# A minibinder at the surface of an XRE-family regulator

The target is a transcriptional regulator with an XRE-family HTH domain from Methylobacteriaceae, or possibly one domain of it.

Target sequence: MRSVRDDDRAIGQRVKAARRRLGLSLADLAALASVTPAQMEKYESGANPLSAARLATLAEHLGASADDLLGLGAVEAPDSRVSEEAQSLAEAFDRLPPGQLKDGVYRLVLAAAAESLPPRRDPH

Starting minibinder: SEKERYLKQAKVYIKVFKRAVKGYKKALKKAKKKGKSKELIDNIKNMIKQIKKVIKFLKKFLKNPKPPKEVIEEARLSNRVTALALNILREAIA

Predicted structure:
């Protein structure tokens, strides 16, 4: 059985990795989360545990799923992970107000999906 | 103050969206090199344009902040959808 401290360290390292993928400093993520940089450092090291509510908020800011930060996405079946990403996109897309960015995302995703399909071959 | 926090968050999102533009520009070059369809290329160009408009809007917000909570929430949602769309695009042009 893993200790709470070991789980907190692993979660913190995933938060740090996600932050670094976006090119954000510790202070940048602290600003998004409305905490001090010292508090964010303790979250990333695992010295302070992250509540579920705070982890969900961090995942939103990082463009990541909370399950990925918890390490559940790494051990889940590939089909359920793909479904979860699609569900996350759909939910965020629905909440986005109408506008040119929303339309652009929709059209881009459809165009990208069409590139993944083989060309249609019509004998006629 | 709360207003100062929202302004600080807007500055962070400007950085995030500038990085997203770089990602889409790199994907555009790769799509052209791989001979992807005109439709895909045009939609990538449009995405770059729309993200640049988001950046411009956030810069205006810094100068004349209005309802700051709503602006930050829209930036958060926009980041999620543009980041996921870029991942889908990268797979399609790999």
């Amino acid at each position: 059985m893993r200790s709470v401290r070991d789980d907190d360290r692993a979660i913190g390292q995933r938060v740090k990795a996600a932050r670094r993928r976006l090119g954000l400093s510790l202070a940048d993520l602290a600003a998004l989360a409305s905490v001090t940089p010292a508090q964010m450092e303790k979250y990333e090291s695992g010295a302070n545990p992250l509540s579920a509510a705070r982890l969900a908020t961090l995942a939103e800011h990082l463009g990541a799923s909370a399950d990925d930060l918890l390490g559940l996405g790494a051990v889940e079946a590939p089909d359920s992970r793909v479904s979860e990403e699609a569900q996350s996109l759909a939910e965020a897309f629905d909440r986005l107000p109408p506008g040119q960015l929303k339309d652009g995302v929709y059209r881009l995703v459809l165009a990208a999906a069409a590139e993944s399909l083989p060309p249609r071959r019509d004998p006629h | 103050s709360e207003k100062e926090r929202y302004l600080k968050q807007a500055k962070v999102y400007i950085k995030v969206f500038k990085r997203a533009v770089k990602g889409y520009k790199k994907a555009l070059k790769k799509a052209k090199k791989k001979g992807k369809s005109k439709e895909l290329i045009d939609n990538i160009k449009n995405m770059i344009k729309q993200i640049k408009k988001v950046i411009k809007f956030l810069k205006k917000f810094l100068k004349n902040p209005k309802p700051p909570k709503e602006v930050i929430e829209e930036a958060r949602l926009s980041n999620r959808v543009t980041a996921l769309a870029l991942n889908i695009l990268r797979e399609a042009i790999a």

All structures and effects on binding here are computational predictions, not measurements.

## Helix contacts across the interface

The first candidate carries the binder mutations E74→F/A85→Y, both in helix 3. E74 rests against target P97, while A85 only grazes target V105, L108 and V109. This variant is predicted to bind worse, so the starting sequence remains the working design. F74 lies against target L101, G104 and V105, and Y85 against target A112. The binder shifts, and its loop loses contacts with target E115, which suggests that the larger side chains do not fit the original pose together.

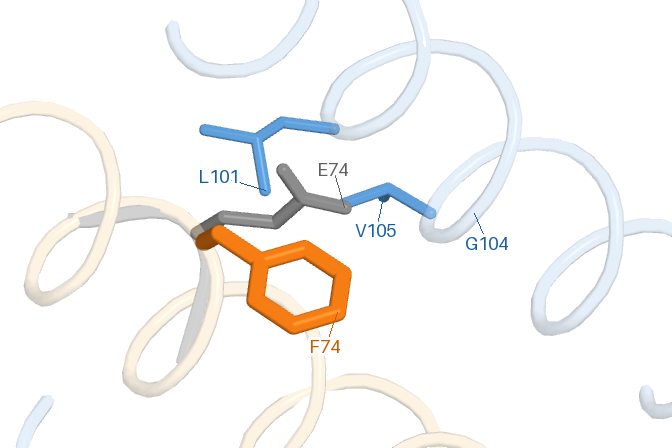
E74→F near target L101, G104 and V105, with the old binder laid onto the new pose, the old side chain gray, the new one orange and target residues blue. Only one of the repeated predictions is pictured each time, with dashes for its possible hydrogen bonds; the text follows the consensus of the predictions, so the two can differ.

In Q9→L/L40→R, the helix 1 glutamine hydrogen-bonds to target S34 and the backbone of target A31 and L32, and the helix 2 leucine lies against target A111, A112 and E115. If the pair is introduced, the computed verdict is severe impairment. No reliable bound arrangement emerges. Leucine cannot form side-chain hydrogen bonds, and arginine brings charge to a partly nonpolar patch, so either could be responsible.

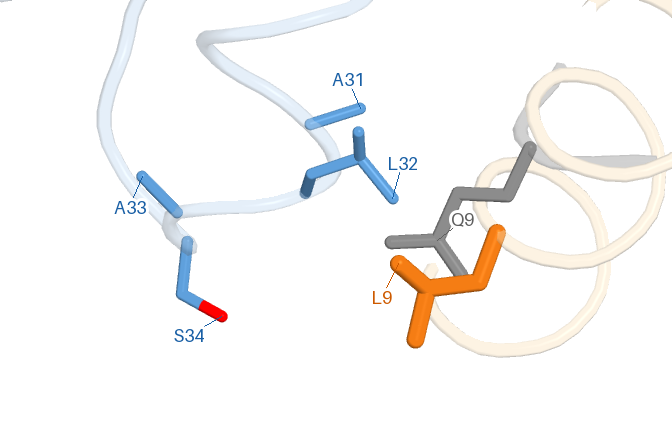
Q9→L beside target A31, L32, A33 and S34.

V16→F/I88→V enlarges a helix 1 residue touching target L24 and shortens a helix 3 residue touching target V109. Introduced into the working design, it produces no net change in predicted binding and is set aside. F16 reaches target L22, L24 and L32, while V88 loses target V109, so gain and loss may cancel.

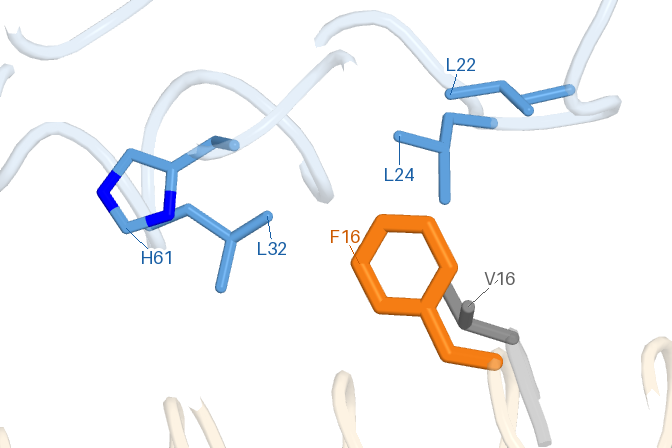
V16→F among target L22, L24, L32 and H61.

Next comes M47→L/R80→Q. M47 in helix 2 covers target G104, V105 and L108. R80 in helix 3 forms a salt bridge with target E60, hydrogen-bonds to target S88 and touches target A92, but sits near the like charge of target R95. The variant is predicted to bind about as well and is not kept. L47 preserves the methionine's contacts, while Q80 retains only target A92. The arginine's polar interactions may therefore bring little net benefit.

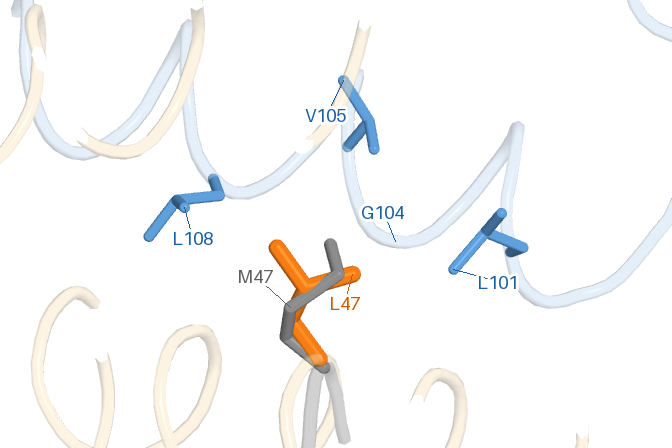
M47→L beside target L101, G104, V105 and L108.

N46→K/S78→N alters marginal contacts: N46 in helix 2 brushes target G104, and S78 in helix 3 brushes target L96 and L101. The modelled verdict is essentially no change, and neither mutation is retained. N78 settles against target L101, but K46 approaches the positive target R107, perhaps offsetting any benefit.

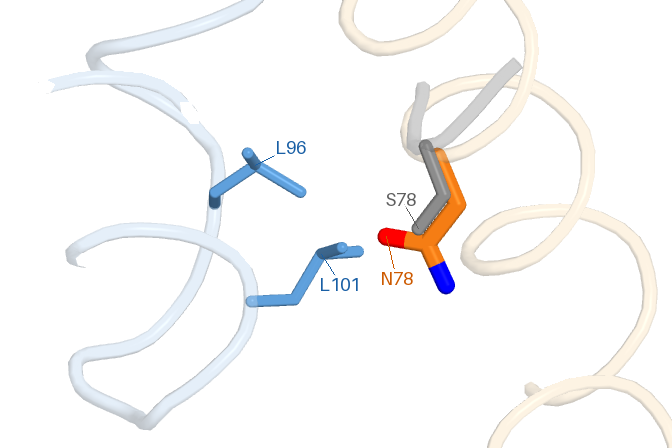
S78→N near target L96 and L101.

## Around target L32, E60 and H61

R76→M/E91→S removes charges from helix 3, where R76 leans on target E60 and H61 and E91 has no lasting target contact. The pair produces a gain in predicted binding and joins the working design. M76 keeps the same partners, S91 stays free of the target, and binder Y13 now rests against target H61. Methionine plausibly supplies the packing without bringing positive charge toward target R95, although its effect is not separated from that of S91.

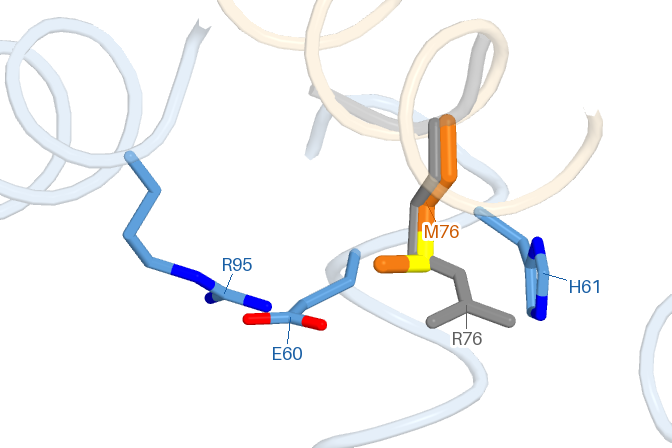
R76→M beside target E60, H61 and R95.

In Y13→L/L89→Y, the helix 1 tyrosine touches target L32 and H61 and hydrogen-bonds to the latter, while binder L89 in helix 3 meets target L108. This candidate is predicted to bind far worse. L13 keeps only target L32, and Y89 merely skims target L108 and A112. Leucine seems too short to span the tyrosine's site, and the ring at binder position 89 may fit poorly too.

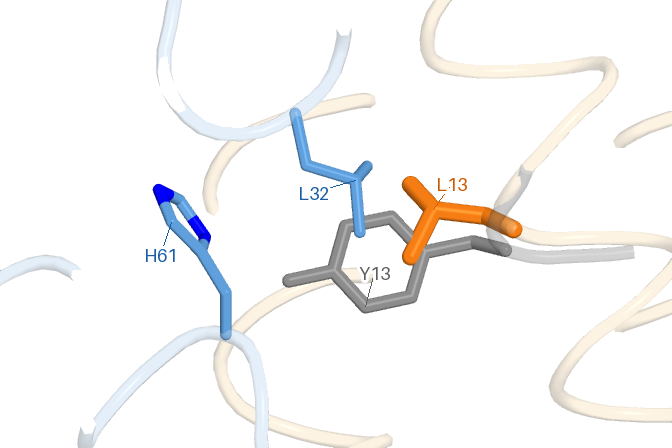
Y13→L beside target L32 and H61.

V16→L/M76→H changes the valine on target L24 and the methionine on target E60 and H61. With both introduced, binding is expected to stay about the same, and the working design stands. L16 adds target L22, while H76 hydrogen-bonds to target E60 but leaves target H61. Binder Y13 and N79 also lose interactions with that histidine, so the exchange appears roughly even.

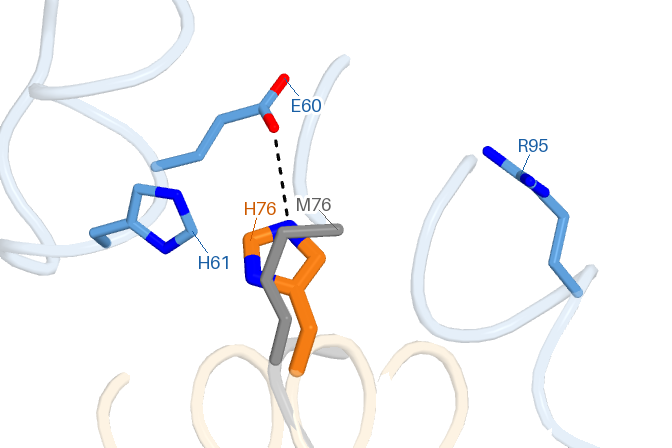
M76→H near target E60, H61 and R95.

Y13→L/V81→M again replaces the tyrosine spanning target L32 and H61, now together with a helix 3 valine nestled among target L89, A92, F93 and V105. The result is a loss in computed binding. M81 keeps the valine's partners and adds target L96, while L13 again gives up target H61. Since both candidates containing L13 fare poorly, the tyrosine probably matters, though neither tests it alone.

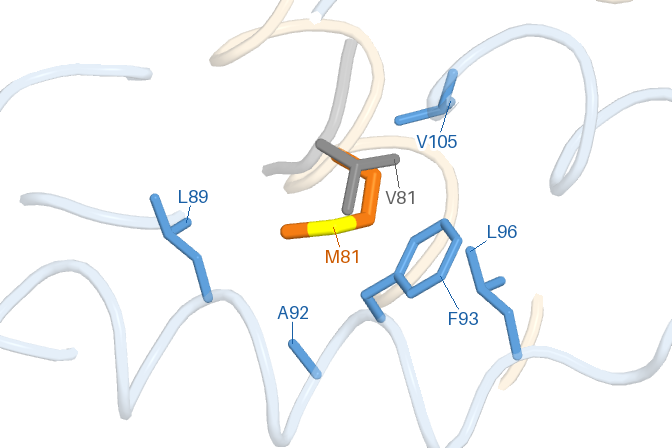
V81→M among target L89, A92, F93, L96 and V105.

## Nonpolar patches and their charged borders

In V12→H/S37→N, the helix 1 valine sits among target L24, D28 and L32, and the loop serine hydrogen-bonds to target E115 through both backbone and side chain. The modelled interface binds far worse. H12 hydrogen-bonds to target D28 but leaves both leucines, and binder Q9 loses its bonds to the target backbone. N37 still bonds to target E115, though no longer through its backbone. New polar contacts, including a salt bridge from binder K36 to target E115, apparently cannot replace the original fit.

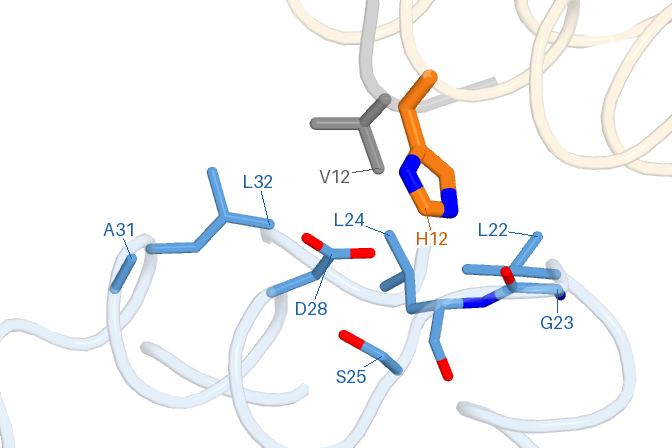
V12→H with nearby target residues, including L24, D28, A31 and L32.

L77→D/A85→V changes helix 3, where L77 lies against target A92, R95 and L96, and A85 lightly meets target V105, L108 and V109. The predicted verdict is a large impairment, with no dependable pose to inspect. Burying an aspartate in place of leucine is likely costly, even beside an arginine, although crowding by V85 cannot be excluded.

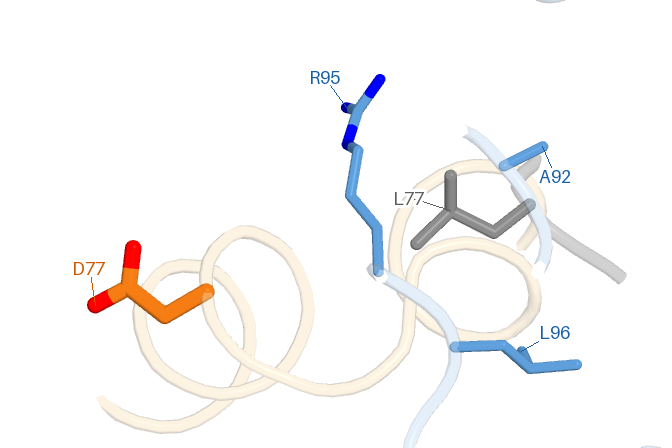
L77→D near target A92, R95 and L96, with the variant laid onto the earlier design's pose.

N43→D/M76→R replaces the helix 2 asparagine on target R107 and L108 and the methionine on target E60 and H61. In the working design, it produces a loss in predicted binding. D43 keeps the same neighbours without forming a salt bridge. R76 does form one with target E60, but also comes close to target R95. That repulsion would fit the earlier gain on removing this arginine, though D43 may contribute.

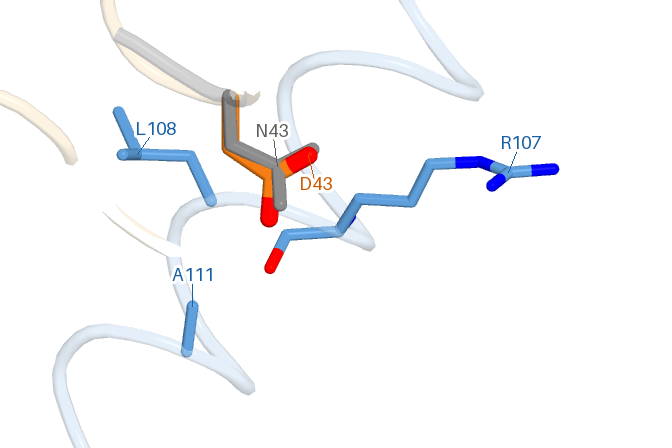
N43→D beside target R107, L108 and A111.

V12→S/L40→W shrinks the residue on target L24, D28 and L32 and enlarges the one on target A111, A112 and E115. This variant is computed to bind far worse and cannot be placed on the target with confidence. Serine offers little nonpolar surface, and tryptophan may be too bulky. Both sites seem suited to moderate aliphatic side chains, but neither has been changed alone.

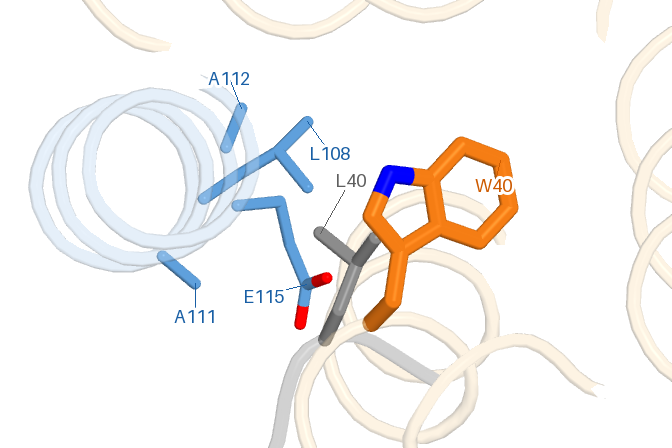
L40→W near target L108, A111, A112 and E115, with the variant laid onto the earlier design's pose.

## Helix 3 between target L22 and P97

In K36→F/R80→I, the loop lysine touches target E115, while the arginine at this stage touches target A92 and hydrogen-bonds to target S88. The predicted verdict is a large improvement, and both mutations are carried forward. F36 stays on target E115. I80 contacts target L22, G63 and A92, binder A83 and L84 also close onto target L22, and binder R19 gains a salt bridge with target D28. A nonpolar cluster around target L22 could explain why this candidate gains where the one with Q80 does not, but F36 may share the credit.

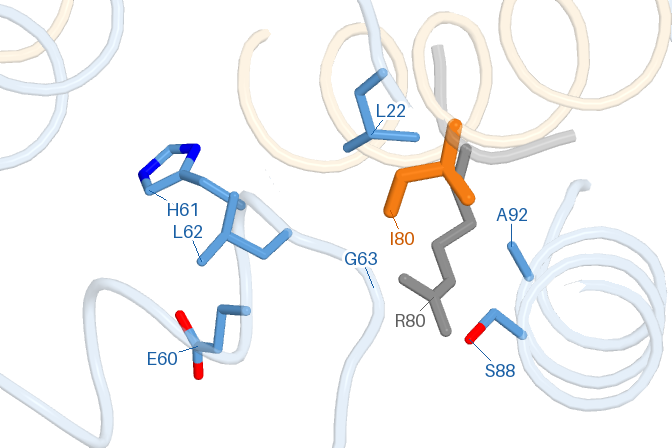
R80→I among target residues including L22, E60, G63, S88 and A92.

I44→Y/L77→Y places tyrosines at a helix 2 site that grazes target L108 and at the helix 3 site on target A92, R95 and L96. It produces a large loss in modelled binding. Y44 makes fuller contact with target L108, but Y77 retains only target R95. Together with the aspartate candidate, this suggests that position 77 depends on leucine's shape as well as its nonpolar character.

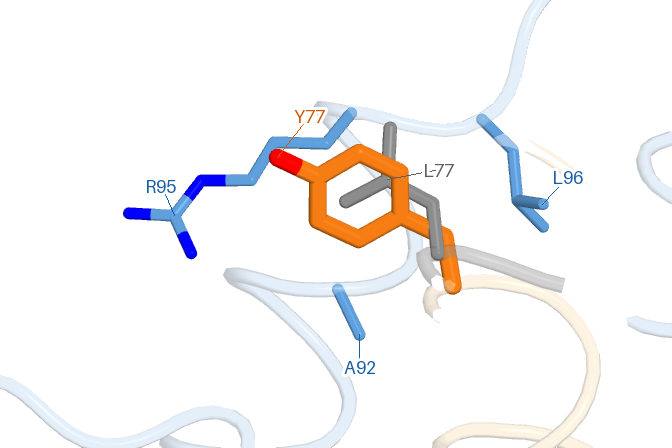
L77→Y beside target A92, R95 and L96.

In R5→K/E74→T, the helix 1 arginine scarcely reaches target S34, and the glutamate rests on target P97. The variant is predicted to bind much the same and is not adopted. K5 remains marginal, and T74 only brushes target L96, so these peripheral contacts probably contribute little.

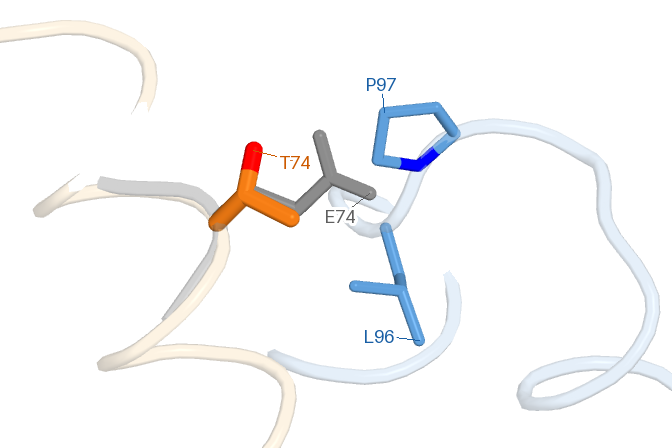
E74→T near target L96 and P97.

Q9→H/N79→Y replaces the glutamine that now touches target L32 and bonds to its backbone, along with a helix 3 asparagine just within reach of target L22 and L24. The computed verdict is improved binding, and both enter the working design. H9 preserves the glutamine's interactions, including a hydrogen bond that a leucine side chain could not make. Y79 lies against target L22 and L24 and hydrogen-bonds to the backbone of the former. Filling this space may outweigh the loss of binder Y13's contacts with target H61, though the mutations are not tested separately.

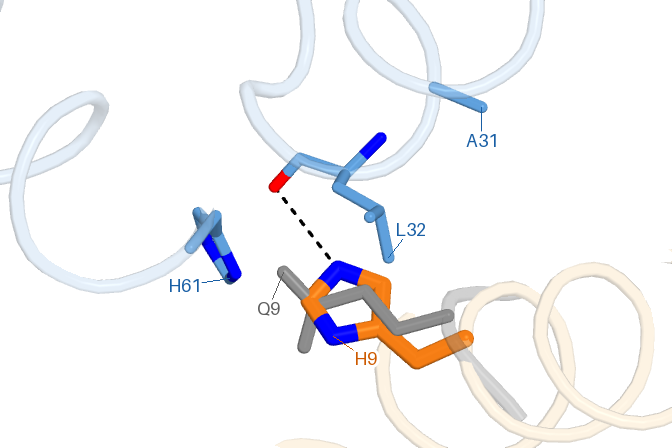
Q9→H near target A31, L32 and H61.

In K53→R/N87→R, the helix 2 lysine hydrogen-bonds to target Q100, and the helix 3 asparagine to target E85 and the backbone of target R21. The pair produces no net change in predicted binding and is left out. R53 keeps the bond to target Q100. R87 trades the asparagine's hydrogen bonds for packing against the same residues and a salt bridge with target E85, apparently an even exchange.

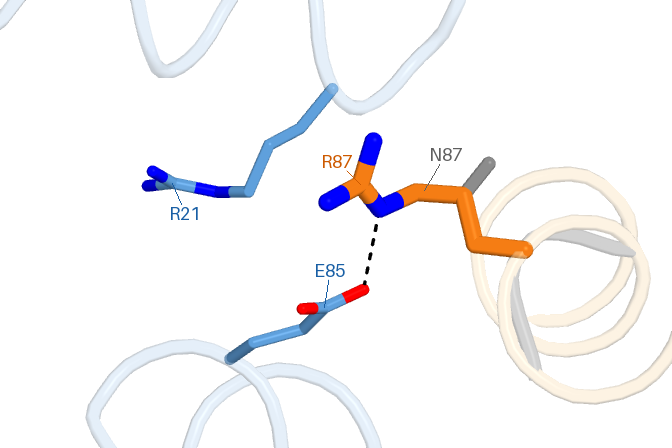
N87→R beside target R21 and E85.

## The interface as a whole

The best design carries Q9→H/K36→F/R76→M/N79→Y/R80→I/E91→S. It is predicted to bind far better than the starting minibinder, with a confidently modelled interface.

Final sequence: SEKERYLKHAKVYIKVFKRAVKGYKKALKKAKKKGFSKELIDNIKNMIKQIKKVIKFLKKFLKNPKPPKEVIEEAMLSYIVTALALNILRSAIA

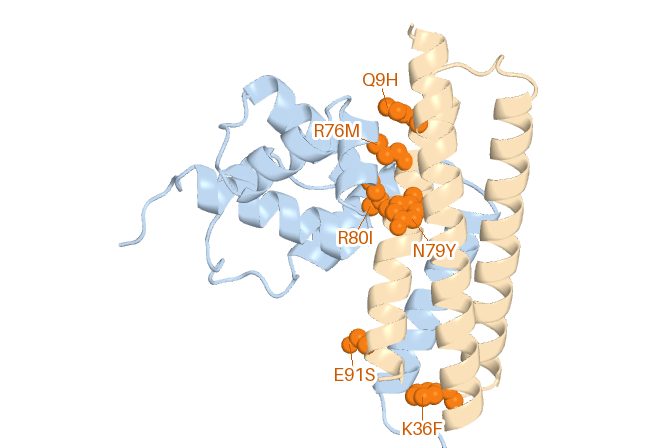
The final complex, with the target pale blue, the binder pale orange and side chains that differ from the start shown as orange spheres.

Because the mutations come in pairs, preferences at single positions are inferences. The predictions favor a largely nonpolar face on binder helix 3: leucine at 77 against target A92, R95 and L96, valine at 81 against target L89, F93 and V105, and isoleucine at 80 with tyrosine at 79 around target L22. At binder position 76, methionine or histidine appears preferable to arginine, since target R95 lies close to the acidic target E60.

On helix 1, they favor a side chain at 9 that can hydrogen-bond to the backbone of target L32, a compact valine at 12, and tyrosine over leucine at 13. Binder K15 and R19 pair with target D28. On helix 2, aliphatic side chains at 40 and 47 cover the target helix from G104 to A112, while binder F36 and S37 meet target E115 from the loop.

The predictions disfavor polar replacements at binder position 12, charged or bulky aromatic residues at 40 and 77, and possibly added bulk at 85 and 89. An extra salt bridge is no assurance of stronger predicted binding on this target, which appears to reward nonpolar side chains of fitting size with hydrogen bonds preserved around them.